Engineering a nanobody against Arabidopsis PI4KG6

The target is phosphatidylinositol 4-kinase gamma 6 (PI4KG6) from Arabidopsis thaliana, or possibly one domain of it: GVEPIPVNGGLGGAYYFRDEKGQSVAIVKPTDEEPFAPNNPKGFVGKALGQPGLKPSVRVGETGFREVAAYLLDYDHFANVPPTALVKITHSVFNVNDGMDGNKSREKKKLVSSKIASFQKFVPHDFDASDHGTSSFPVASVHRIGILDIRILNTDRHGGNLLVKKLDDGGVGRFGQVELIPIDHGLCLPETLEDPYFEWIHWPQASIPFSEEELDYIQSLDPVKDCEMLRRELPMIREACLRVLVLCTVFLKEAAVFGLCLAEIGEMMTREFRAGEEEPSELEMLCIEAKRLTTEQDVLSP

The starting binder is a nanobody of 122 residues: EVQLVESGGGLVQPGGSLTLSCAASGFTVSEDYLAWYRQAPGKKRELVAGIYSGGSTVYMDSVKGRFTISRDNAKNSVYLQMNSLRAEDTAVYYCAAGYSWTELYEEGFDYWGQGTLVTVSS

The predicted pose of the binder on its target:
């Protein structure tokens, strides 16, 4: 094939892999080229793999398995996450920085030509949601993406992470339909409850009640089975990440049965600023109280 | 400062058992990635067993069913239970630790113990 091309955008190392005709087929992101990682090609270095990164609850070198987890959790392609896998891949295009202090770990990475990386199918698209008016997005697409974002406590769902592809549906006299493709799930499944970022909270579609199909999907979710699958497919995943997944999935299921819409659920998960200070979300407050009550009930139990 | 101290090595007859211990200081074993490696004279150091932060384990094929890696969070220690020992298990055994899940897939954990010798000889 042809030589991969480094991606110019973003804070980390990423590469378009192309077919024989030069068309992109995949995006590859090495774990040691993430922001703050030792081999970051854009100057954002200074931490070792496993240390807290851009988000305190998402460690450097650990966004790749999160990308894969988001795909694996997207049963029946409900949210339309592109196929993603964790791979070991060798290529000379990958960046290697010189070790500043001769650290053996960094020097061994300089001597090894292979890397562990996320490998995601490239999806041709026309623009992202930051460059497009949002009122035309299909309600079902916004709901399906939001359901996933809630389950994984996505801390980074902004318009730049939603690809928009125009569809030729043959509709005369109506605006064309668009397909939304959610990407960049590396900052999901934090190790603790954190302030999520759900840009869709403010979109009109998020205030529309869930459809019966969406409610059926939500009720079919089984966070115990989710965790069993993730432990099998991504054995490196930390149990703290899985606890967040369980908590957020249970919350989604209960809130949906109660009749809350996507926006209301997202608001309950989001922290607010009051008098210049960040306050815990309603979900965080519920968890704090539940933990207090459980501890009091278990005081004499081993 | 991270320190790993192995103990429990020694001379044992074929078919015997040993338990290797690795006492850790400077980090919490329950949250990190830990492994046992071994190096026989004149050979490359090789992974024997590893344990992920979440508790999942991996073993080299020749030790599966005979060796068990475990950890004790209260003692901040990791263990290698070695049963049915064979002459080819003779090596210096090293405890290794790292912050990142990639350590079990890449050679060169950041932190290593000094090693403990296991000799299996009749």
């Amino acid at each position: 094939g042809v030589e991969p091309i480094p991606v110019n955008g973003g804070l980390g190392g990423a590469y378009y892999f192309r077919d024989e005709k030069g068309q992109s087929v995949a995006i590859v992101k090495p774990t040691d080229e993430e922001p703050f990682a030792p081999n970051n090609p854009k100057g954002f270095v200074g931490k070792a793999l496993g240390q807290p990164g851009l988000k305190p609850s998402v460690r450097v070198g650990e966004t790749g398995f999160r990308e894969v987890a988001a795909y694996l959790l997207d049963y029946d392609h409900f949210a339309n996450v592109p196929p993603t896998a964790l791979v070991k891949i060798t290529h000379s295009v990958f960046n290697v920085n010189d070790g500043m202090d001769g650290n053996k770990s960094r020097e061994k990475k300089k001597l090894v030509s292979s890397k562990i990386a996320s490998f995601q199918k490239f999806v041709p698209h026309d623009f992202d949601a930051s460059d497009h008016g949002t009122s035309s997005f299909p309600v079902a697409s916004v709901h399906r993406i939001g359901i996933l974002d809630i389950r994984i406590l996505n801390t980074d769902r902004h318009g730049g992470n939603l690809l928009v592809k125009k569809l030729d549906d043959g509709g005369v006299g109506r605006f064309g339909q668009v397909e939304l493709i959610p990407i960049d799930h590396g900052l999901c499944l934090p190790e603790t409850l954190e302030d999520p970022y759900f840009e869709w909270i403010h979109w009109p579609q998020a205030s529309i009640p869930f459809s019966e199909e969406e409610l059926d999907y939500i009720q079919s979710l089984d966070p115990v089975k989710d965790c069993e699958m993730l432990r099998r497919e991504l054995p490196m995943i930390r149990e703290a990440c899985l606890r967040v997944l369980v908590l957020c999935t249970v919350f989604l299921k209960e809130a949906a049965v109660f009749g809350l819409c996507l926006a209301e659920i997202g608001e309950m998960m989001t922290r607010e600023f009051r008098a210049g200070e960040e306050e815990p979300s309603e979900l965080e407050m519920l968890c704090i109280e539940a933990k207090r009550l459980t501890t009091e009930q278990d005081v004499l139990s081993p | 400062e991270v320190q790993l101290v192995e103990s429990g090595g020694g001379l044992v007859q074929p078919g015997g058992s040993l338990t290797l211990s690795c006492a850790a200081s400077g980090f919490t074993v329950s949250e990190d990635y830990l492994a046992w490696y071994r190096q026989a004279p004149g050979k490359k150091r090789e992974l024997v067993a590893g344990i992920y932060s979440g508790g999942s384990t991996v073993y080299m094929d020749s030790v599966k069913g005979r060796f068990t890696i475990s950890r004790d969070n209260a003692k901040n220690s990791v263990y290698l239970q070695m049963n049915s020992l064979r002459a080819e298990d003779t090596a210096v055994y090293y405890c290794a630790a790292g912050y990142s899940w990639t350590e079990l897939y890449e050679e060169g954990f950041d932190y290593w113990g000094q090693g403990t010798l296991v000799t299996v000889s009749s």

Numbering is sequential along each chain and follows no antibody scheme. The target site consists mostly of loops, including T31, D32, L49, G50, R59, G61 and the stretch from P235 to R238. Helices contribute residues such as F65 and E239, while L86, K115 and I116 lie in strands. All structures here are computed, and each change in binding is a prediction rather than a measurement.

Design 1 makes the replacements Y33F/E107Q, in the binder's CDR1 and CDR3 loops, and ranks lower than the start. Neither molecule is placed reliably on the target, so contacts cannot explain the difference. The start remains the working design.

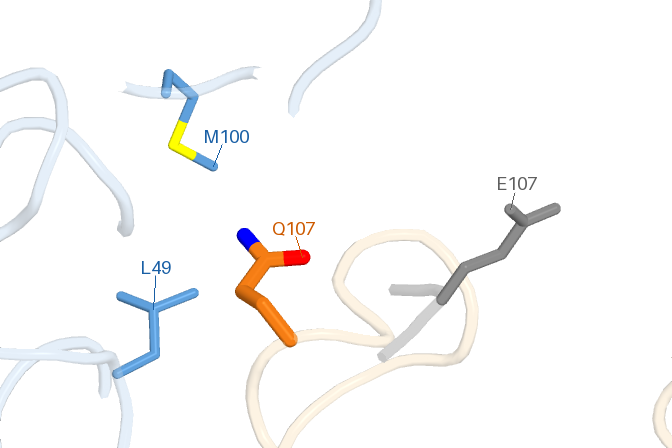
E107Q with target L49 and M100, the old binder laid onto the new pose; close-ups show the old side chain in gray, the new in orange and target residues in blue. Each close-up shows one of several predicted models, with close polar atoms joined by dashes; only those that persist from model to model count as bonds in the text.

Design 2, A97R/E103S in CDR3, ranks higher. The model now settles on a binding position, but neither R97 nor S103 touches the target consistently, and their effects cannot be separated. Both enter the working design.

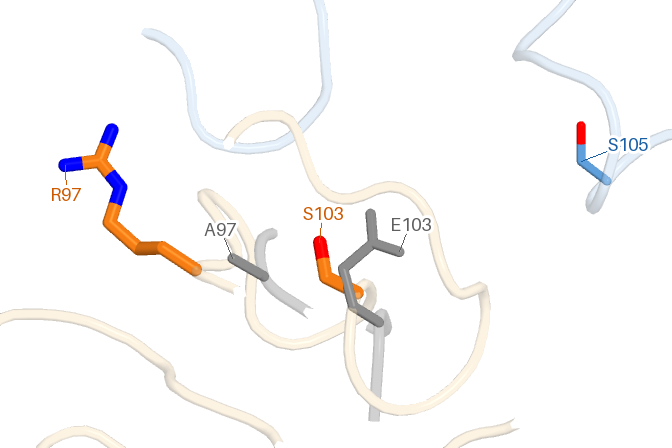
E103S and A97R, shown with target S105.

Design 3 combines V29F/R97A/E107Q and is far less likely to bind, by the model. None of the old residues, in CDR1 or CDR3, has a stable target contact, yet the new binder cannot be placed with confidence. The cause is unclear, and the replacements are dropped.

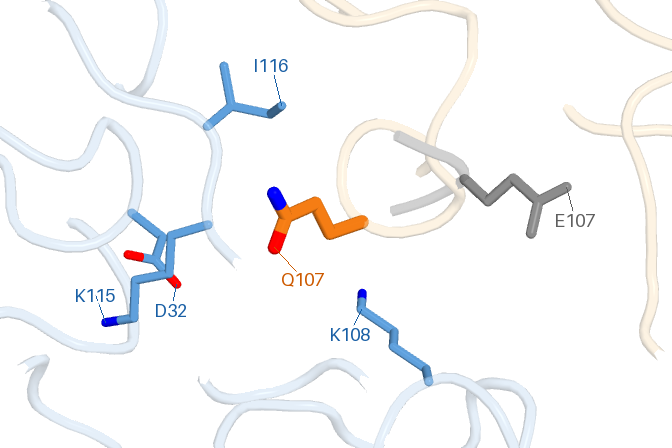
E107Q with target D32, K108, K115 and I116, the old binder laid onto the new pose.

Design 4, Y33W/G54K/S56M, underperforms badly in silico. In the working design, Y33 hydrogen-bonds to the backbone of target M236, and both packs against and hydrogen-bonds to target R238. In CDR2, G54 grazes target I237 and E239, and S56 rests on target P235. Each replacement adds bulk at the interface, so crowding may be why no reliable pose remains, though this design cannot say which is responsible.

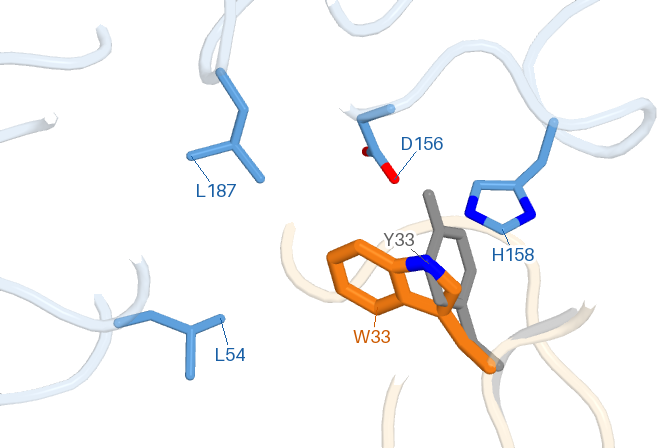
Y33W with target L54, D156, H158 and L187, the old binder laid onto the new pose.

Design 5 introduces Y33E/S100H/Y105L/E107N and probably ranks lower. E33 loses the tyrosine's hold on target M236 and R238. H100 keeps the contact with target L49 and adds hydrogen bonds to the backbone of target V60 and G61. L105 lies against target I116 as Y105 does, and position 107 stays unengaged. The pose shifts, and although other contacts form, the salt bridges from binder E31 to target R243 and from binder D32 to target R59 disappear. The CDR1 losses may outweigh the gains, and the working design stands.

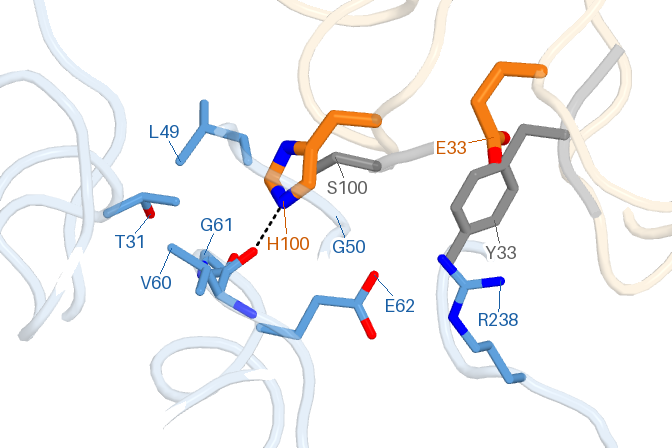
S100H and Y33E among target residues including L49, V60, G61 and R238.

Design 6, E31D/M60A/R97A/L104F/E106Y, outperforms the working design in silico. Where E106 has no lasting contact, Y106 hydrogen-bonds to target T31 and the backbone of target I116, and packs against target D32, L49, K115 and I116. Tyrosine plausibly suits this mixed patch, offering a ring for its nonpolar surface and a hydroxyl for its polar groups. Binder W101 also gains contact with target T31.

The shorter binder D31 keeps a backbone hydrogen bond to target R238 but gives up the salt bridge to target R243. Binder Y33 and S53 lose hydrogen bonds to target R238 and E239, respectively. Framework position 60 and CDR3 positions 97 and 104 have no regular target partner before or after. E106Y is the likeliest source of the gain, although it is not tested alone. All five replacements are carried forward.

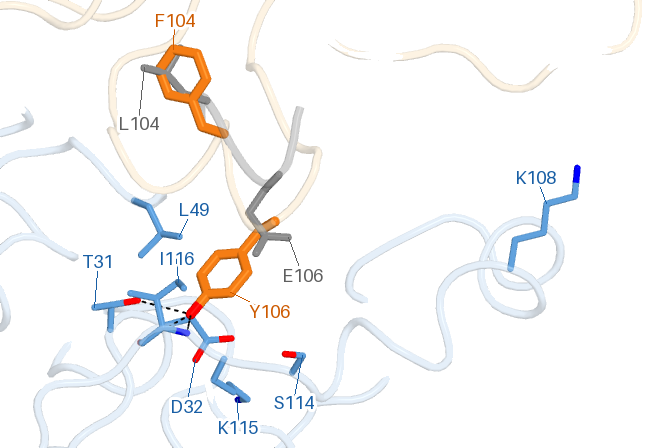
E106Y and L104F among target residues including T31, D32, L49, K115 and I116.

Design 7 makes Y33W alone, which is predicted to be very harmful. The tyrosine lies against target R238 and hydrogen-bonds to the backbone of target M236, whereas with tryptophan the model finds no dependable pose. The larger ring, which lacks the hydroxyl, probably cannot reproduce that fit. This replacement could by itself account for design 4, and Y33 stays.

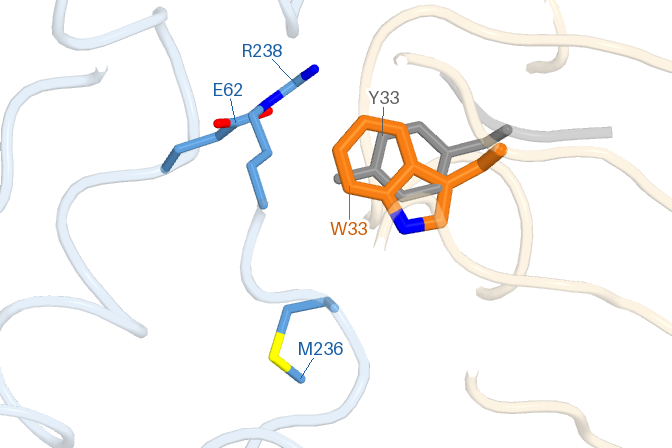
Y33W, shown with target E62, M236 and R238.

Design 8, D32N/S103T, ranks slightly lower. In CDR1, D32 forms salt bridges with target R59 and R238, while neutral N32 keeps only a hydrogen bond to R59. Binder D31 picks up a salt bridge to target R238, which may partly compensate, but the backbones of binder D31 and Y99 lose their hydrogen bonds to that arginine. Position 103 remains uninvolved, and neither replacement is kept.

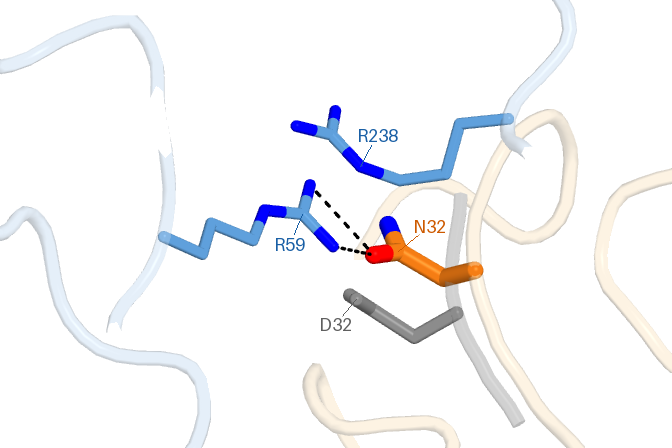
D32N, shown with target R59 and R238.

With D32N/S56E, design 9 is much less likely to bind, by the model. No trustworthy pose survives to show what becomes of the D32 salt bridges or the contact between S56 and target P235. Because design 8 carries D32N at little cost, suspicion falls on S56E, which would put a charge against a nonpolar proline ring. The pair is discarded.

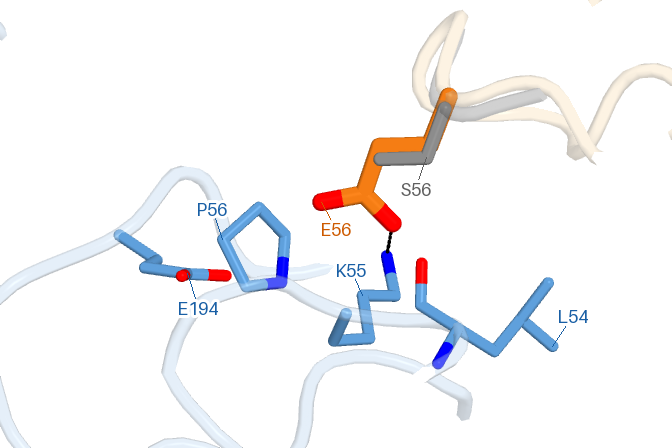
S56E with target L54, K55, P56 and E194, the old binder laid onto the new pose.

Design 10 pairs D32N/L34M in CDR1 and ranks about level with the working design, which is retained. N32 again trades salt bridges for a hydrogen bond to target R59, and neither residue at 34 engages the target. The backbones of binder D31 and Y99 release target R238, with Y99 bonding to target R59 instead. This polar network seems able to rearrange cheaply.

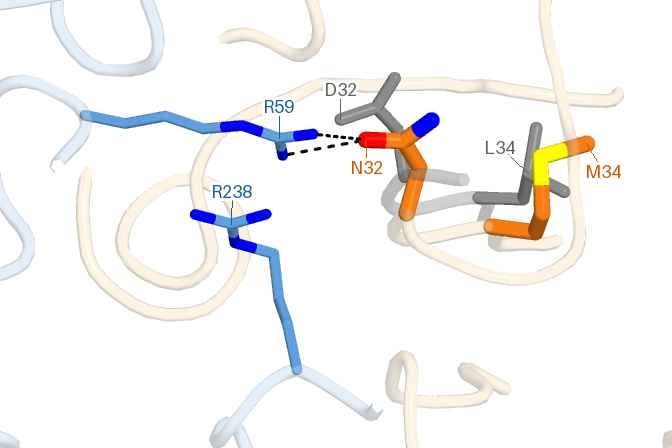
D32N and L34M, shown with target R59 and R238.

In design 11, V58R/E107G is predicted to be helpful. Neither position, in CDR2 and CDR3 respectively, holds a persistent target contact before or after, so direct interactions do not explain the gain. A more positive net charge or altered loop flexibility might contribute. Both replacements join the working design.

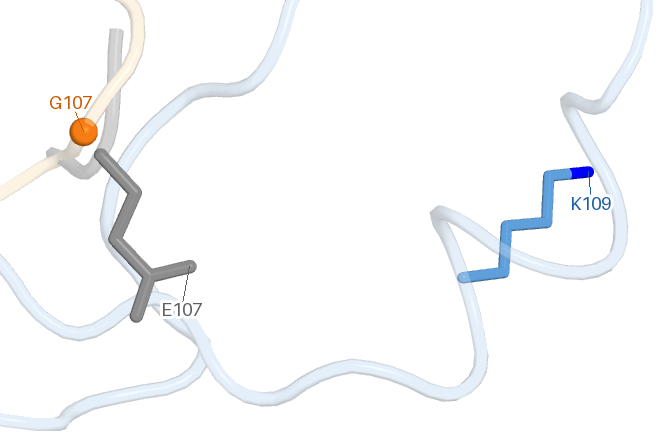
E107G, shown with target K109.

Design 12, D32N/R58I/G107E, performs about the same in silico. N32 hydrogen-bonds to target R59 in place of the salt bridges, binder Y33 gains packing against target M236, and positions 58 and 107 still lack stable partners. Neither R58 nor G107 appears indispensable, at least in this combination. The working design is unchanged.

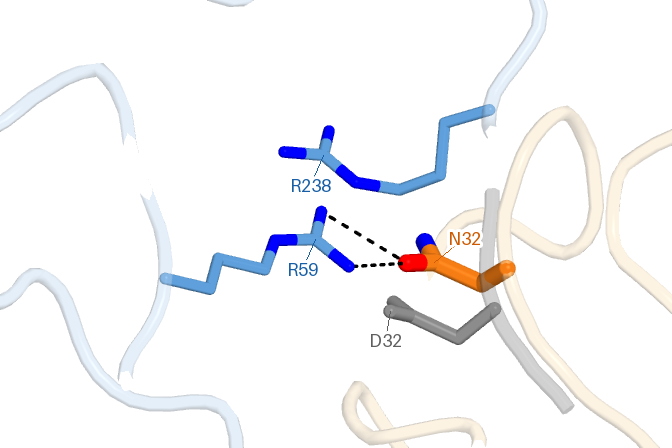
D32N beside target R59 and R238.

Design 13 carries T28E/D32N/G108S, a set predicted to be harmless but no improvement. Positions 28 in CDR1 and 108 in CDR3 make no consistent contact in either form, and N32 only brushes target R59 and R238. The salt bridges of binder D32 therefore seem to matter less than their appearance suggests. The set is not adopted.

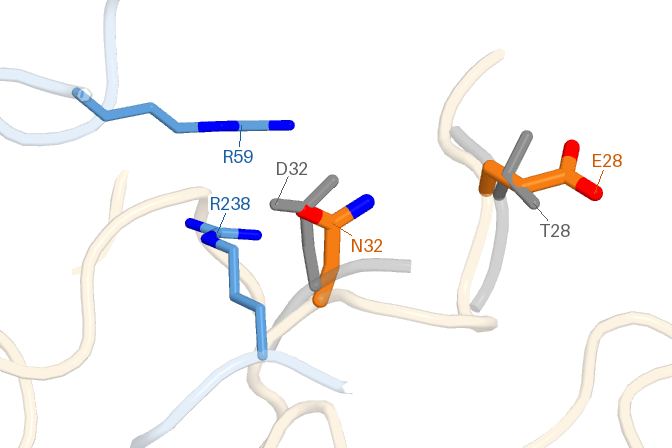
D32N and T28E, shown with target R59 and R238.

Design 14 makes the single replacement S56I, and its rank is essentially unchanged. Isoleucine sits against target P235 just as serine does. The position evidently has room for a larger side chain, which suggests that charge, more than size, is the difficulty in design 9. S56 is retained.

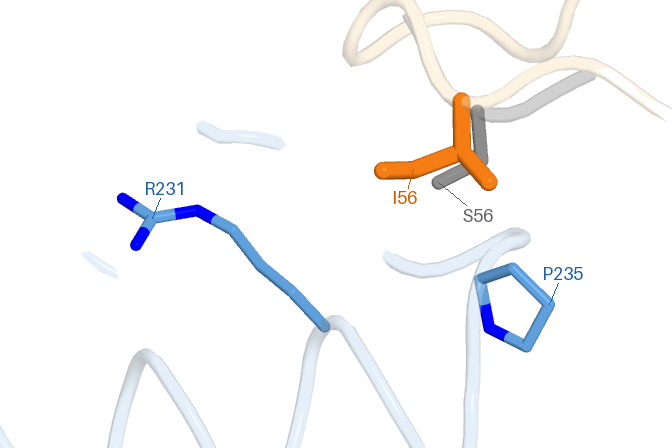
S56I, shown with target R231 and P235.

The best overall is design 11, which differs from the start by E31D/V58R/M60A/E103S/L104F/E106Y/E107G. It ranks far higher than the start, and its interface is predicted with moderate confidence. Its sequence is: EVQLVESGGGLVQPGGSLTLSCAASGFTVSDDYLAWYRQAPGKKRELVAGIYSGGSTRYADSVKGRFTISRDNAKNSVYLQMNSLRAEDTAVYYCAAGYSWTSFYYGGFDYWGQGTLVTVSS

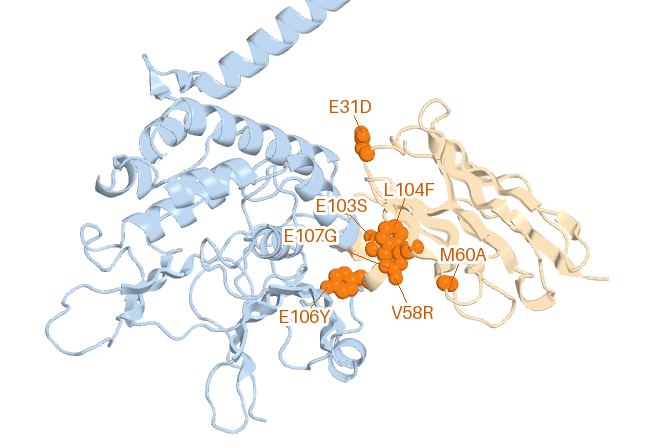
The whole final complex, with the target in pale blue, the binder in pale orange and the side chains that differ from the start as orange spheres.

Against this target, the predictions favor an interface built largely from aromatic side chains. In CDR3, W101 packs among target T31, F65, L86, I116 and M236 and hydrogen-bonds to the backbone of target G61. Binder Y99, S100 and Y105 cover target G50, L49 and I116, respectively, while Y52 in CDR2 lies on target P235 and M236. The case for Y52, Y99 and W101 rests on modelled contacts alone, since they are never replaced. Tyrosine is favored at binder positions 33 and 106, where it combines packing with hydrogen bonding, and the evidence is most direct at 33.

Facing target R59 and R238, the predictions accept either aspartate or asparagine at binder position 32. Against target P235 they favor an uncharged residue at binder position 56, with serine and isoleucine about equal. The choices to avoid, by the model, are tryptophan at 33 and, less certainly, glutamate at 33 or 56.